A binder for this site has to satisfy two kinds of surface at once. One part of the target is a helix end rich in greasy and aromatic side chains, which favors nonpolar contact. Close by are a polar loop with an acidic residue and strands that carry both positive and negative charges, where a buried charge without a partner is costly. The binder must cover the greasy part without leaving the charged part unanswered.

The target is an ester cyclase from Ktedonobacter, possibly one domain of it, with this sequence: MAMREETNKAIIRLLMEQWNKKDLEAFFDGFASECVFRVVQSYDSPLTRDDFKNLMSTASAAFPDMIITVEHEMAEGDHVAIRVLNYGTHTGDQWEGIPATYKQVAYREMVTFRLNTEGKIVEWIYHPDLFTLFQQLSLKNESAS

The binder is a 78-residue minibinder, and the first current lead is this design: MTKEEKYKEFKNSGKPVLIVEDNEEVMEGLGEAVFKHGGDIEKALDDMPPFIELYPFDTKEEMIKFRREFFLKRAEES

Co-folded model of the target and the binder:
Amino acid sequence: MAMREETNKAIIRLLMEQWNKKDLEAFFDGFASECVFRVVQSYDSPLTRDDFKNLMSTASAAFPDMIITVEHEMAEGDHVAIRVLNYGTHTGDQWEGIPATYKQVAYREMVTFRLNTEGKIVEWIYHPDLFTLFQQLSLKNESAS
Amino acid sequence: MTKEEKYKEFKNSGKPVLIVEDNEEVMEGLGEAVFKHGGDIEKALDDMPPFIELYPFDTKEEMIKFRREFFLKRAEES
Repeated sequence: MAMREETNKAIIRLLMEQWNKKDLEAFFDGFASECVFRVVQSYDSPLTRDDFKNLMSTASAAFPDMIITVEHEMAEGDHVAIRVLNYGTHTGDQWEGIPATYKQVAYREMVTFRLNTEGKIVEWIYHPDLFTLFQQLSLKNESAS
Repeated sequence: MTKEEKYKEFKNSGKPVLIVEDNEEVMEGLGEAVFKHGGDIEKALDDMPPFIELYPFDTKEEMIKFRREFFLKRAEES
């Protein structure tokens, strides 16, 4: 149990490194074919795998300089939970229907993962701080310089 | 009716449901409850105070549009 928990945490740390290096092929390979993808705010409407890939790809396109920093992690049984800080600038494509704002964003997310015995992710539950993100994107173009 | 019972009723109707958290305290609380219950949102909602709002919609597209407009409006008001 404890060895599996430490192994699972290391797997998730590697997954975050793959994302930050923009190695999307390796990143998506970490997820089992049967993985369920949920956003807490719309929990009953899970994402398809294609929806998930589009979500991650459009975030990368909207915030090409975005870096995820893991601030806290914990594991229990076959679950890993992380709190991350996303930091980047909205210089790219539209995000949630909002054209590039050129605003810097720094917002937190909680993410939980369930891993199978092969170390592949079978459940991804995403809880972004949407209030902070949308607040930062909606500031007037006269932001402090 | 509890948040779990209301969510279940909306879920059983087959309509999309949006969970709305309109401050950081409620958002953090729901996140911790979801983690505590291993991703079981129905049990997590039952732990929450009555401040969390549940919005059923006829379609997923209507829900997504509402979510975007709601958060943009809240951000403009703060």

The structures and the binding effects described here all come from a prediction model, and no laboratory test stands behind them. Each candidate changes the current lead by one or two mutations. It replaces the lead if it is predicted to bind more tightly; otherwise its mutations are dropped.

What happens when L18H puts an imidazole ring on binder strand 1 and R67A trims a long, charged side chain on helix 4 to a methyl group?

Result: The candidate is predicted to bind far more weakly, and the lead stands. In the lead, Leu18 lies against the target's Gln41, and Arg67 forms a salt bridge with the target's Glu96. The model finds no reliable placement for the variant, so its new contacts can't be read. Losing the charge pair with Glu96 may contribute, but the two mutations can't be separated.

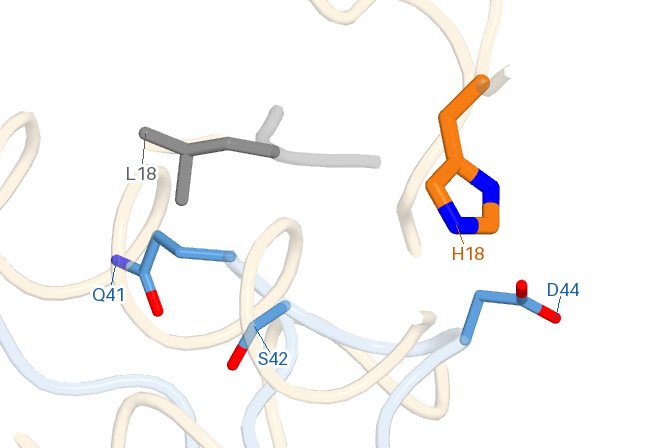
Close-up of L18H laid onto the earlier pose, old side chain gray, new one orange, and target residues Gln41, Ser42 and Asp44 blue. Each close-up shows one of several predicted models, with close polar atoms joined by dashes; the description keeps to bonds found in a majority of the models.

Does the lead gain from K11L, a charged-to-greasy swap on helix 1, together with I19V, a slight trim on strand 1?

Result: No; this pair is predicted to bind more weakly and is dropped. Lys11 sits against the target's Asp44, while Ile19 rests on Gln41 and shares a backbone-to-backbone hydrogen bond with it. What replaces these contacts is unclear, because the predicted pose is not dependable. One plausible factor is that leucine takes a positive charge away from acidic Asp44.

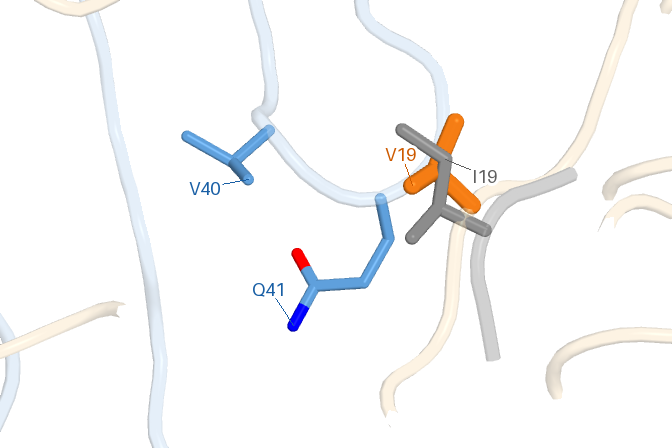
Close-up of I19V, with target residues Val40 and Gln41.

In the loop after strand 1, E21T exchanges an acidic side chain for a small, neutral, polar one. How does the candidate compare?

Result: It is predicted to bind about as tightly as the current lead, which is kept. Glu21 hydrogen-bonds to the target's Gln41 and His127; Thr21 has only a slight contact with Phe131. Elsewhere, binder Met27 moves off His127 and Asp129 onto Gln41, and its backbone gains a hydrogen bond to His127. Binder Glu24 is also no longer close to the like-charged Asp129, which may offset part of the loss.

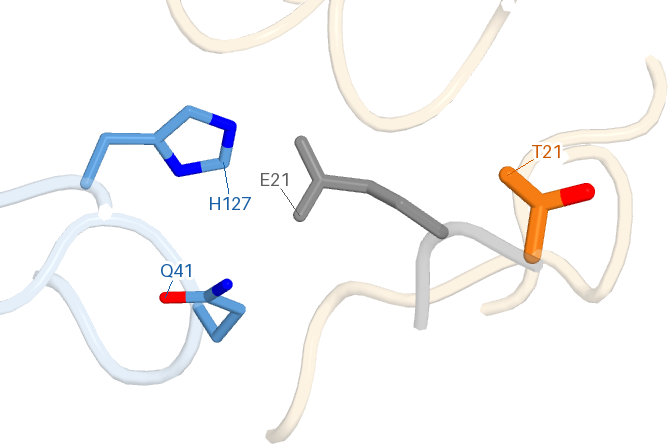
Close-up of E21T, with target residues Gln41 and His127.

Now two helices change: Y7T replaces an aromatic ring on helix 1 with a small polar group, and E24D shortens an acid on helix 2. Is the pair an improvement?

Result: The candidate is predicted to bind more weakly, so both mutations are discarded. Tyr7 lies against the target's Asp44, and Glu24 sits near Asp129, another negative charge. The variant's own contacts remain uncertain. Threonine is much smaller than tyrosine and probably covers less of the surface, though the share owed to E24D is unknown.

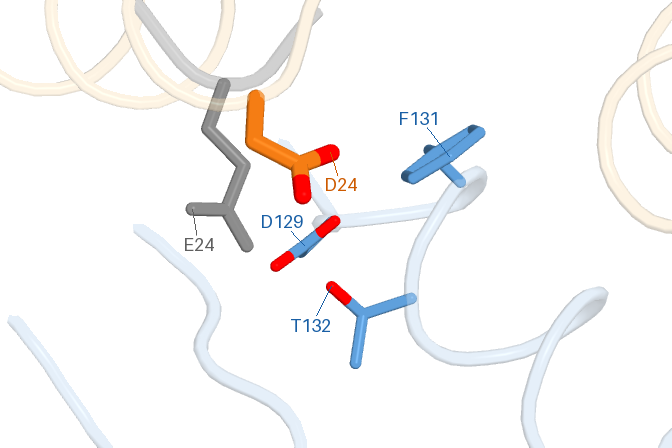
Close-up of E24D, with target residues Asp129, Phe131 and Thr132.

Near the end of helix 4, A75N makes a small side chain larger and polar. What does this single mutation do?

Result: Binding is predicted to be weaker, and Ala75 stays. Alanine rests against the target's Gln135. No trustworthy arrangement emerges for Asn75, so any new partner is unknown. The likeliest simple reason is size: there may be little room here for more than a methyl group.

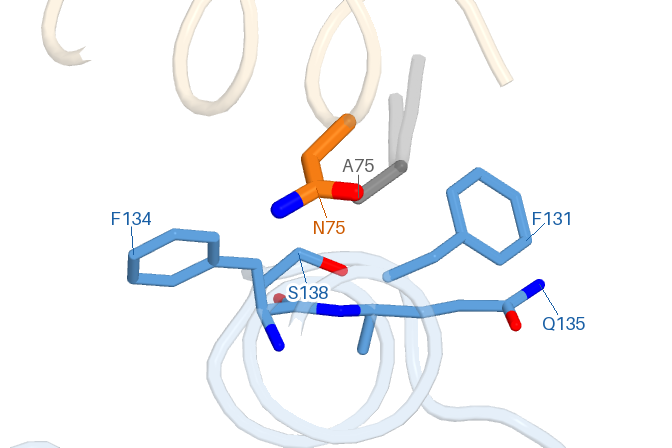
Close-up of A75N, with target residues Phe131, Phe134, Gln135 and Ser138.

Helix 4 can also be altered twice, with R67Y trading a charge for an aromatic ring and L72K trading a greasy side chain for a charged one. Which way does the prediction go?

Result: This candidate is predicted to bind far more weakly, and the lead is unchanged. The starting contacts are Arg67's salt bridge with the target's Glu96 and Leu72's packing against Ile98 and Phe134. The model can't place the variant with any certainty. Tyrosine can't replace the positive charge facing Glu96, and lysine suits a greasy patch poorly; either could be responsible.

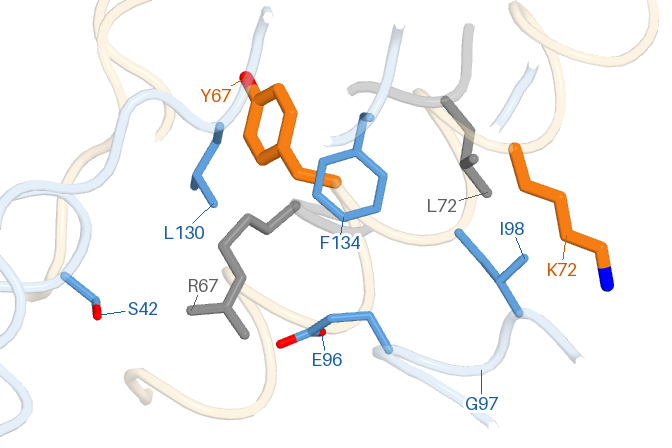
Close-up of R67Y and L72K laid onto the earlier pose, with target residues Ser42, Glu96, Gly97, Ile98, Leu130 and Phe134.

What if L18H on strand 1 is paired with A75M, which puts a long, flexible, greasy side chain on helix 4?

Result: A much weaker binder is predicted, and neither mutation is kept. Leu18 normally touches the target's Gln41, and Ala75 touches Gln135. With the variant's pose unresolved, the fate of both contacts is open. Methionine's extra length may crowd the spot alanine fills, but histidine could be equally to blame.

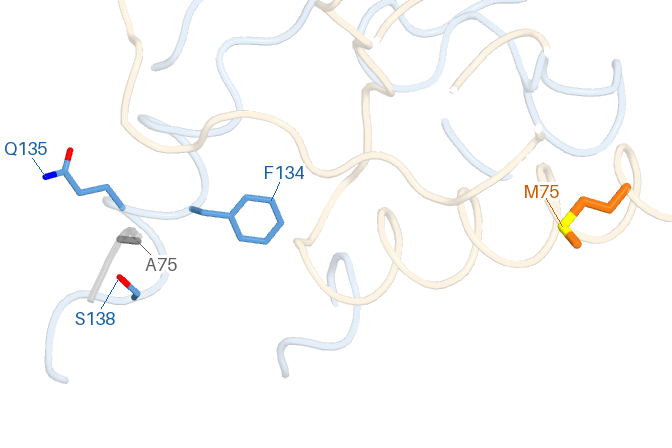
Close-up of A75M laid onto the earlier pose, with target residues Phe134, Gln135 and Ser138.

On helix 2, E28V replaces a negative charge with a compact greasy side chain. Does it matter?

Result: It matters a great deal: the candidate is predicted to bind far more weakly, and Glu28 is retained. Yet Glu28 has no lasting contact with the target in the lead, and the variant gives no dependable pose to compare. The contacts therefore don't explain the loss.

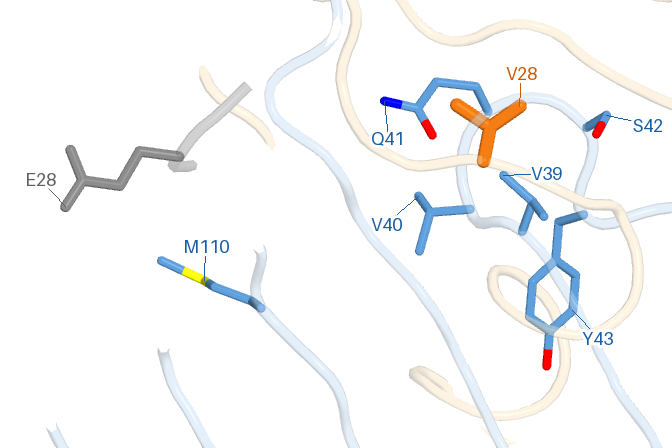
Close-up of E28V laid onto the earlier pose, with target residues Val39, Val40, Gln41, Ser42, Tyr43 and Met110.

R67I puts a branched, greasy side chain in place of arginine on helix 4, with nothing else altered. What is the effect?

Result: On its own, the mutation is predicted to make binding far weaker, so Arg67 remains. The arginine forms a salt bridge with the target's Glu96. Isoleucine's position can't be read confidently, but it carries no charge, so that pairing is impossible. This is the likely reason, and it also fits the candidates with Ala67 and Tyr67.

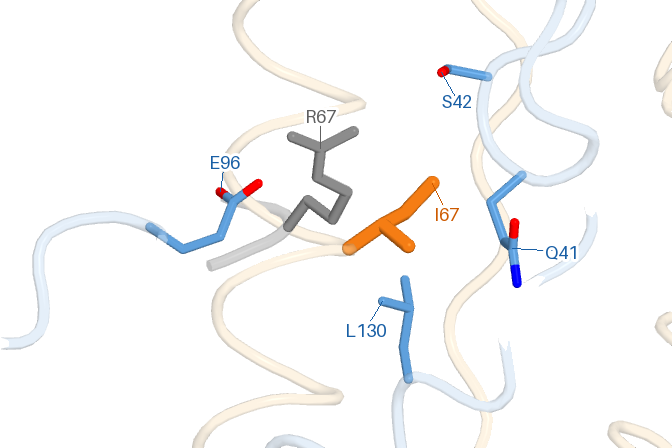
Close-up of R67I laid onto the earlier pose, with target residues Gln41, Ser42, Glu96 and Leu130.

Can large aromatic rings help at the binder's far end, with R74W on helix 4 and S78Y in the closing loop?

Result: The pair is predicted to bind more weakly, and the lead holds. Arg74 lies along the target's Phe131, whereas Ser78 has no steady partner. The model leaves the new rings without a firm location. Both newcomers are bulky and may be hard to fit, but nothing in the contacts shows which one does the harm.

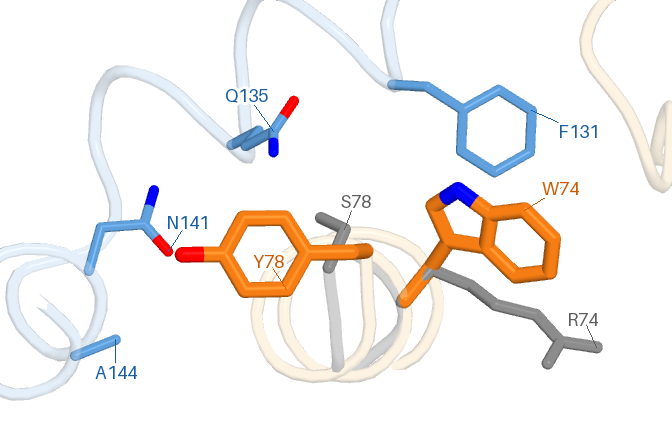
Close-up of R74W and S78Y, with target residues Phe131, Gln135, Asn141 and Ala144.

F71Y, also on helix 4, keeps the aromatic ring and adds a hydroxyl group. Is that small change noticeable?

Result: Yes; the candidate is predicted to bind more tightly and becomes the current lead, carrying Tyr71 forward. Phe71 touches the target's Leu130, Phe131 and Phe134, and Tyr71 touches the same three. The ring's role is evidently preserved, but the listed contacts don't show where the gain comes from.

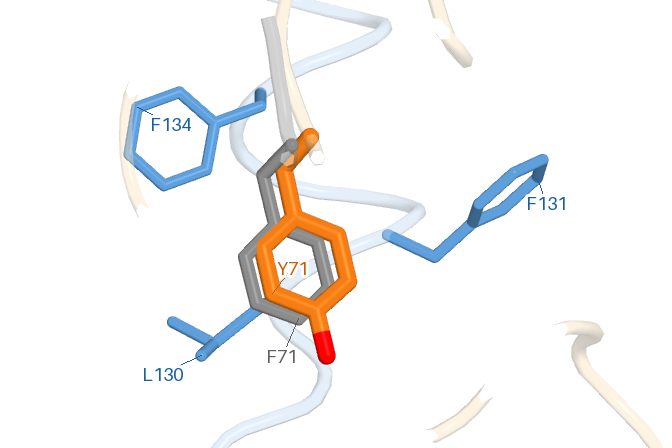
Close-up of F71Y, with target residues Leu130, Phe131 and Phe134.

Starting from that lead, M63R introduces a positive charge on helix 4, and F70Y adds a hydroxyl to a ring on the same helix. What follows?

Result: Tighter binding is predicted, and both mutations join the lead. Met63 only rests against the target's Ser42. Arg63 keeps that contact, forms a salt bridge with Asp44 and hydrogen-bonds to Ser45. Position 70 has no steady target contact before or after. The new charge pair is a reasonable explanation, although F70Y was never tried alone. Other contacts shift too: the backbone of binder Val17 gains a hydrogen bond to Asp44, and Met27 trades Leu130 and Phe131 for Met110.

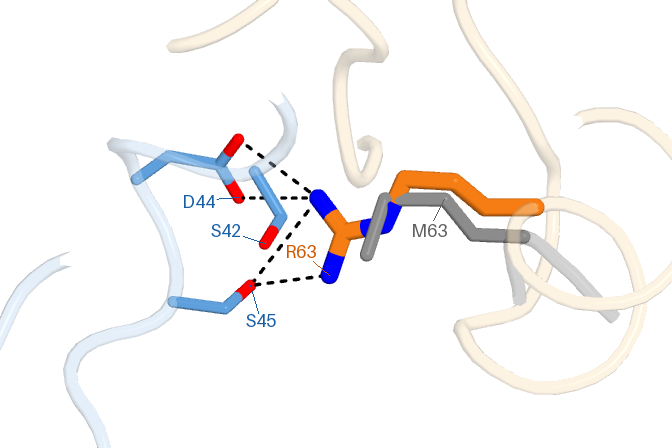
Close-up of M63R, with target residues Ser42, Asp44 and Ser45.

G31L gives helix 2 a full-sized greasy side chain where there was none. Does the extra surface pay?

Result: It does not; binding is predicted to be far weaker, and Gly31 stays. Glycine makes only slight contact with the target's Met110, Thr112 and His127. Leu31 does pack against Met110, but binder Phe35 loses its contact with Val80. The added bulk may disturb a close fit, so one new greasy contact is no guarantee of a gain.

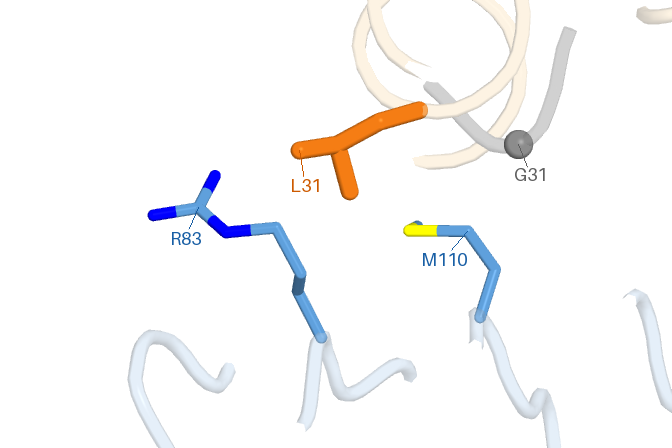
Close-up of G31L with the old binder laid onto the new pose, and target residues Arg83 and Met110.

How does the lead respond to I41G, which strips a side chain from helix 3, combined with A75L, which enlarges one on helix 4?

Result: The response is a large predicted loss of binding, and both are rejected. Ile41 sits against the target's Tyr43, and Ala75 against Gln135. The variant's interface can't be resolved. Glycine has no side chain to offer Tyr43, and leucine is bigger than alanine; the two effects remain entangled.

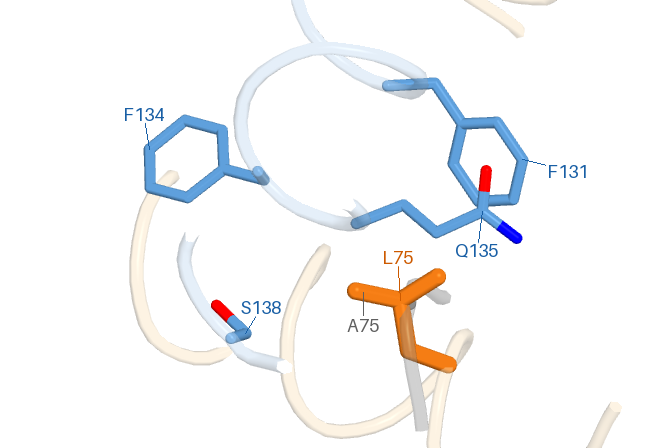
Close-up of A75L, with target residues Phe131, Phe134, Gln135 and Ser138.

V17I lengthens a greasy side chain on strand 1, while Y55F removes a hydroxyl on strand 2. Do these modest mutations change anything?

Result: They are predicted to bind more tightly, and both enter the lead. The backbone at position 17 hydrogen-bonds to the target's Asp44 before and after, and Ile17 also packs against that residue. Position 55 has no steady target contact in either version. Isoleucine's greater size may account for the added packing, but the gain belongs to the pair.

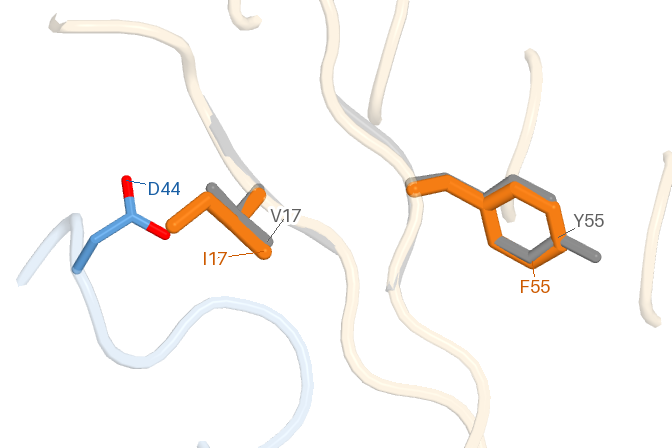
Close-up of V17I and Y55F, with target residue Asp44.

Along the same edge, P16K places a positive charge in the loop before strand 1, and I19T makes a greasy strand position polar. What is the outcome?

Result: The candidate is predicted to bind far more weakly, and it is set aside. Pro16 has a faint contact with the target's Asp44; Ile19 rests on Gln41 and pairs with it backbone to backbone. No credible pose shows what Lys16 and Thr19 do. Threonine offers less greasy surface than isoleucine, a possible cause that P16K leaves unproven.

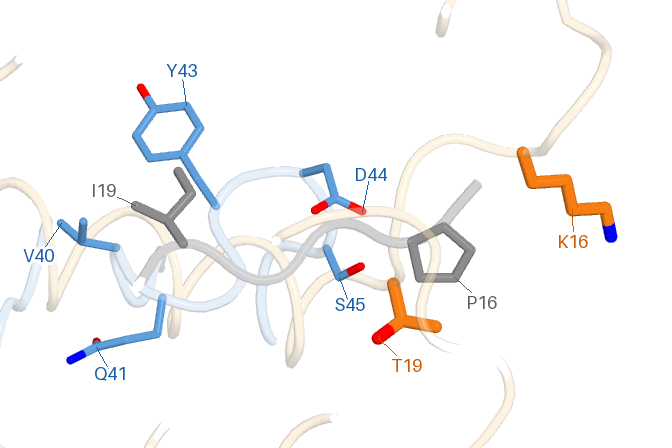
Close-up of I19T and P16K laid onto the earlier pose, with target residues Val40, Gln41, Tyr43, Asp44 and Ser45.

M27L swaps one greasy side chain for another on helix 2. Can leucine do methionine's job?

Result: Nearly, it seems: the candidate is predicted to bind about equally well, so the lead keeps Met27. Methionine spans the target's Arg108, Glu109, Met110, His127 and Asp129, and its backbone hydrogen-bonds to His127. Leu27 touches only His127 and Asp129, and binder Glu24 loses its salt bridge with the target's Arg108. New contacts from binder Ile17 to Tyr43 and from binder Ile41 to Arg38 and Val40 may balance the account.

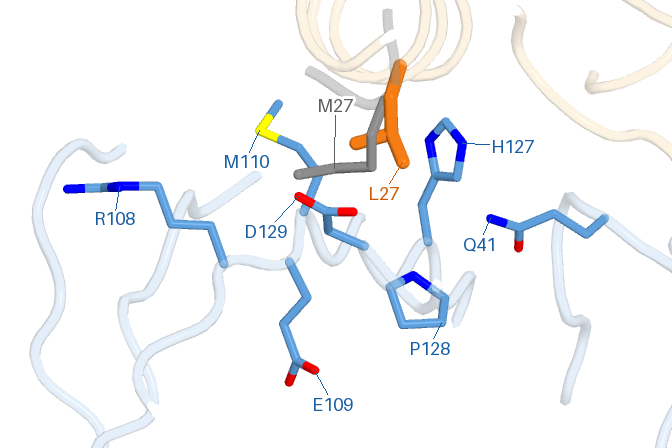
Close-up of M27L, with target residues Gln41, Arg108, Glu109, Met110, His127, Pro128 and Asp129.

Position 21, in the loop after strand 1, is changed again, this time by E21F, from an acid to a large aromatic ring. What happens?

Result: Binding is predicted to be far weaker, and Glu21 is kept. Its hydrogen bonds to the target's Gln41 and His127 give way to packing of Phe21 on Val40 and His127. Binder Glu24 also loses its salt bridge with Arg108. Since Thr21 gave up the same hydrogen bonds at little predicted cost in an earlier lead, the ring's bulk and greasiness are the likelier problem.

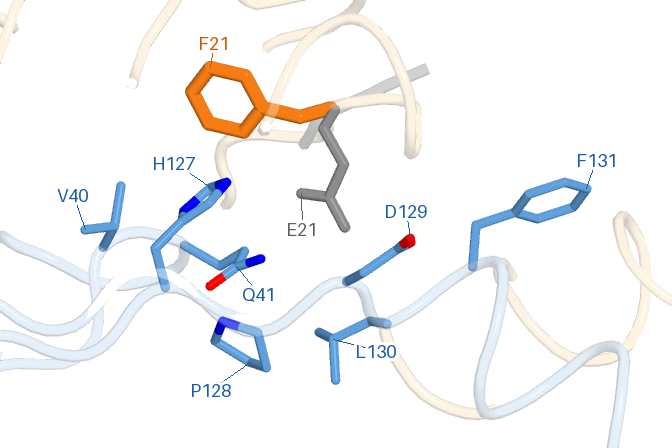
Close-up of E21F, with target residues Val40, Gln41, His127, Pro128, Asp129, Leu130 and Phe131.

P49G replaces a rigid residue in helix 3 with the most flexible one. Does it alter binding?

Result: The candidate is predicted to bind more tightly and becomes the current lead. Neither Pro49 nor Gly49 has a steady contact with the target, and the only listed change is a loss, of binder Leu30's packing on Val40. The contacts don't account for this gain.

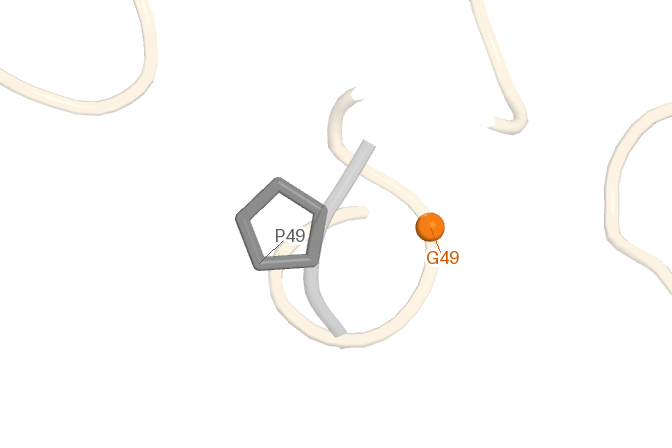
Close-up of P49G, where no target residue is close enough to be drawn.

The overall best design therefore carries V17I, P49G, Y55F, M63R, F70Y and F71Y, and it is predicted to bind far more tightly than the starting design: MTKEEKYKEFKNSGKPILIVEDNEEVMEGLGEAVFKHGGDIEKALDDMGPFIELFPFDTKEERIKFRREYYLKRAEES

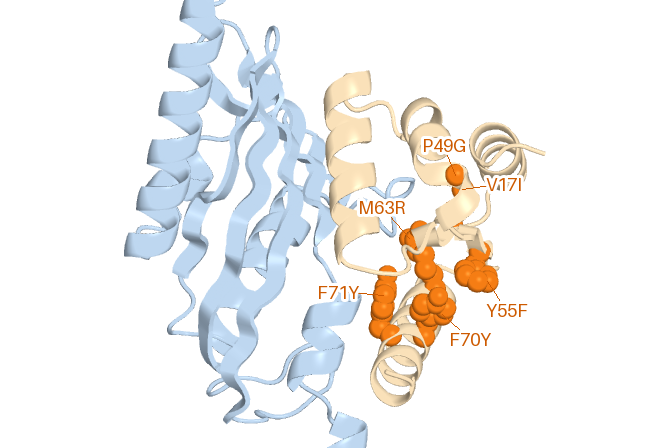
The whole final complex, target pale blue and binder pale orange, with the side chains that differ from the start as orange spheres.

What does this target want from a binder? The predictions favor a positive charge at position 67, facing Glu96: all three neutral replacements lose heavily, and isoleucine does so alone. A second positive charge at position 63, near Asp44 and Ser45, also looks valuable, though it arrived with F70Y. Position 71 calls for an aromatic ring against Leu130, Phe131 and Phe134, with tyrosine preferred to phenylalanine.

Small residues are favored at positions 31 and 75. Leucine at 31 and asparagine at 75 each weaken predicted binding on their own, and the larger greasy residues at 75 fail too, though always in company. On strand 1, greasy side chains at 17, 18 and 19 are the safer choice beside Gln41 and Asp44, but every test there involved a partner mutation. Position 21 tolerates a small polar residue and not a large ring, while position 27 accepts either methionine or leucine.

The things to avoid, then, are removing the charge that answers Glu96, forcing bulk into tight spots, and assuming that extra greasy contact always helps. Positions 28 and 49 add a caution: both affect the prediction strongly enough to notice, for reasons the contacts don't reveal.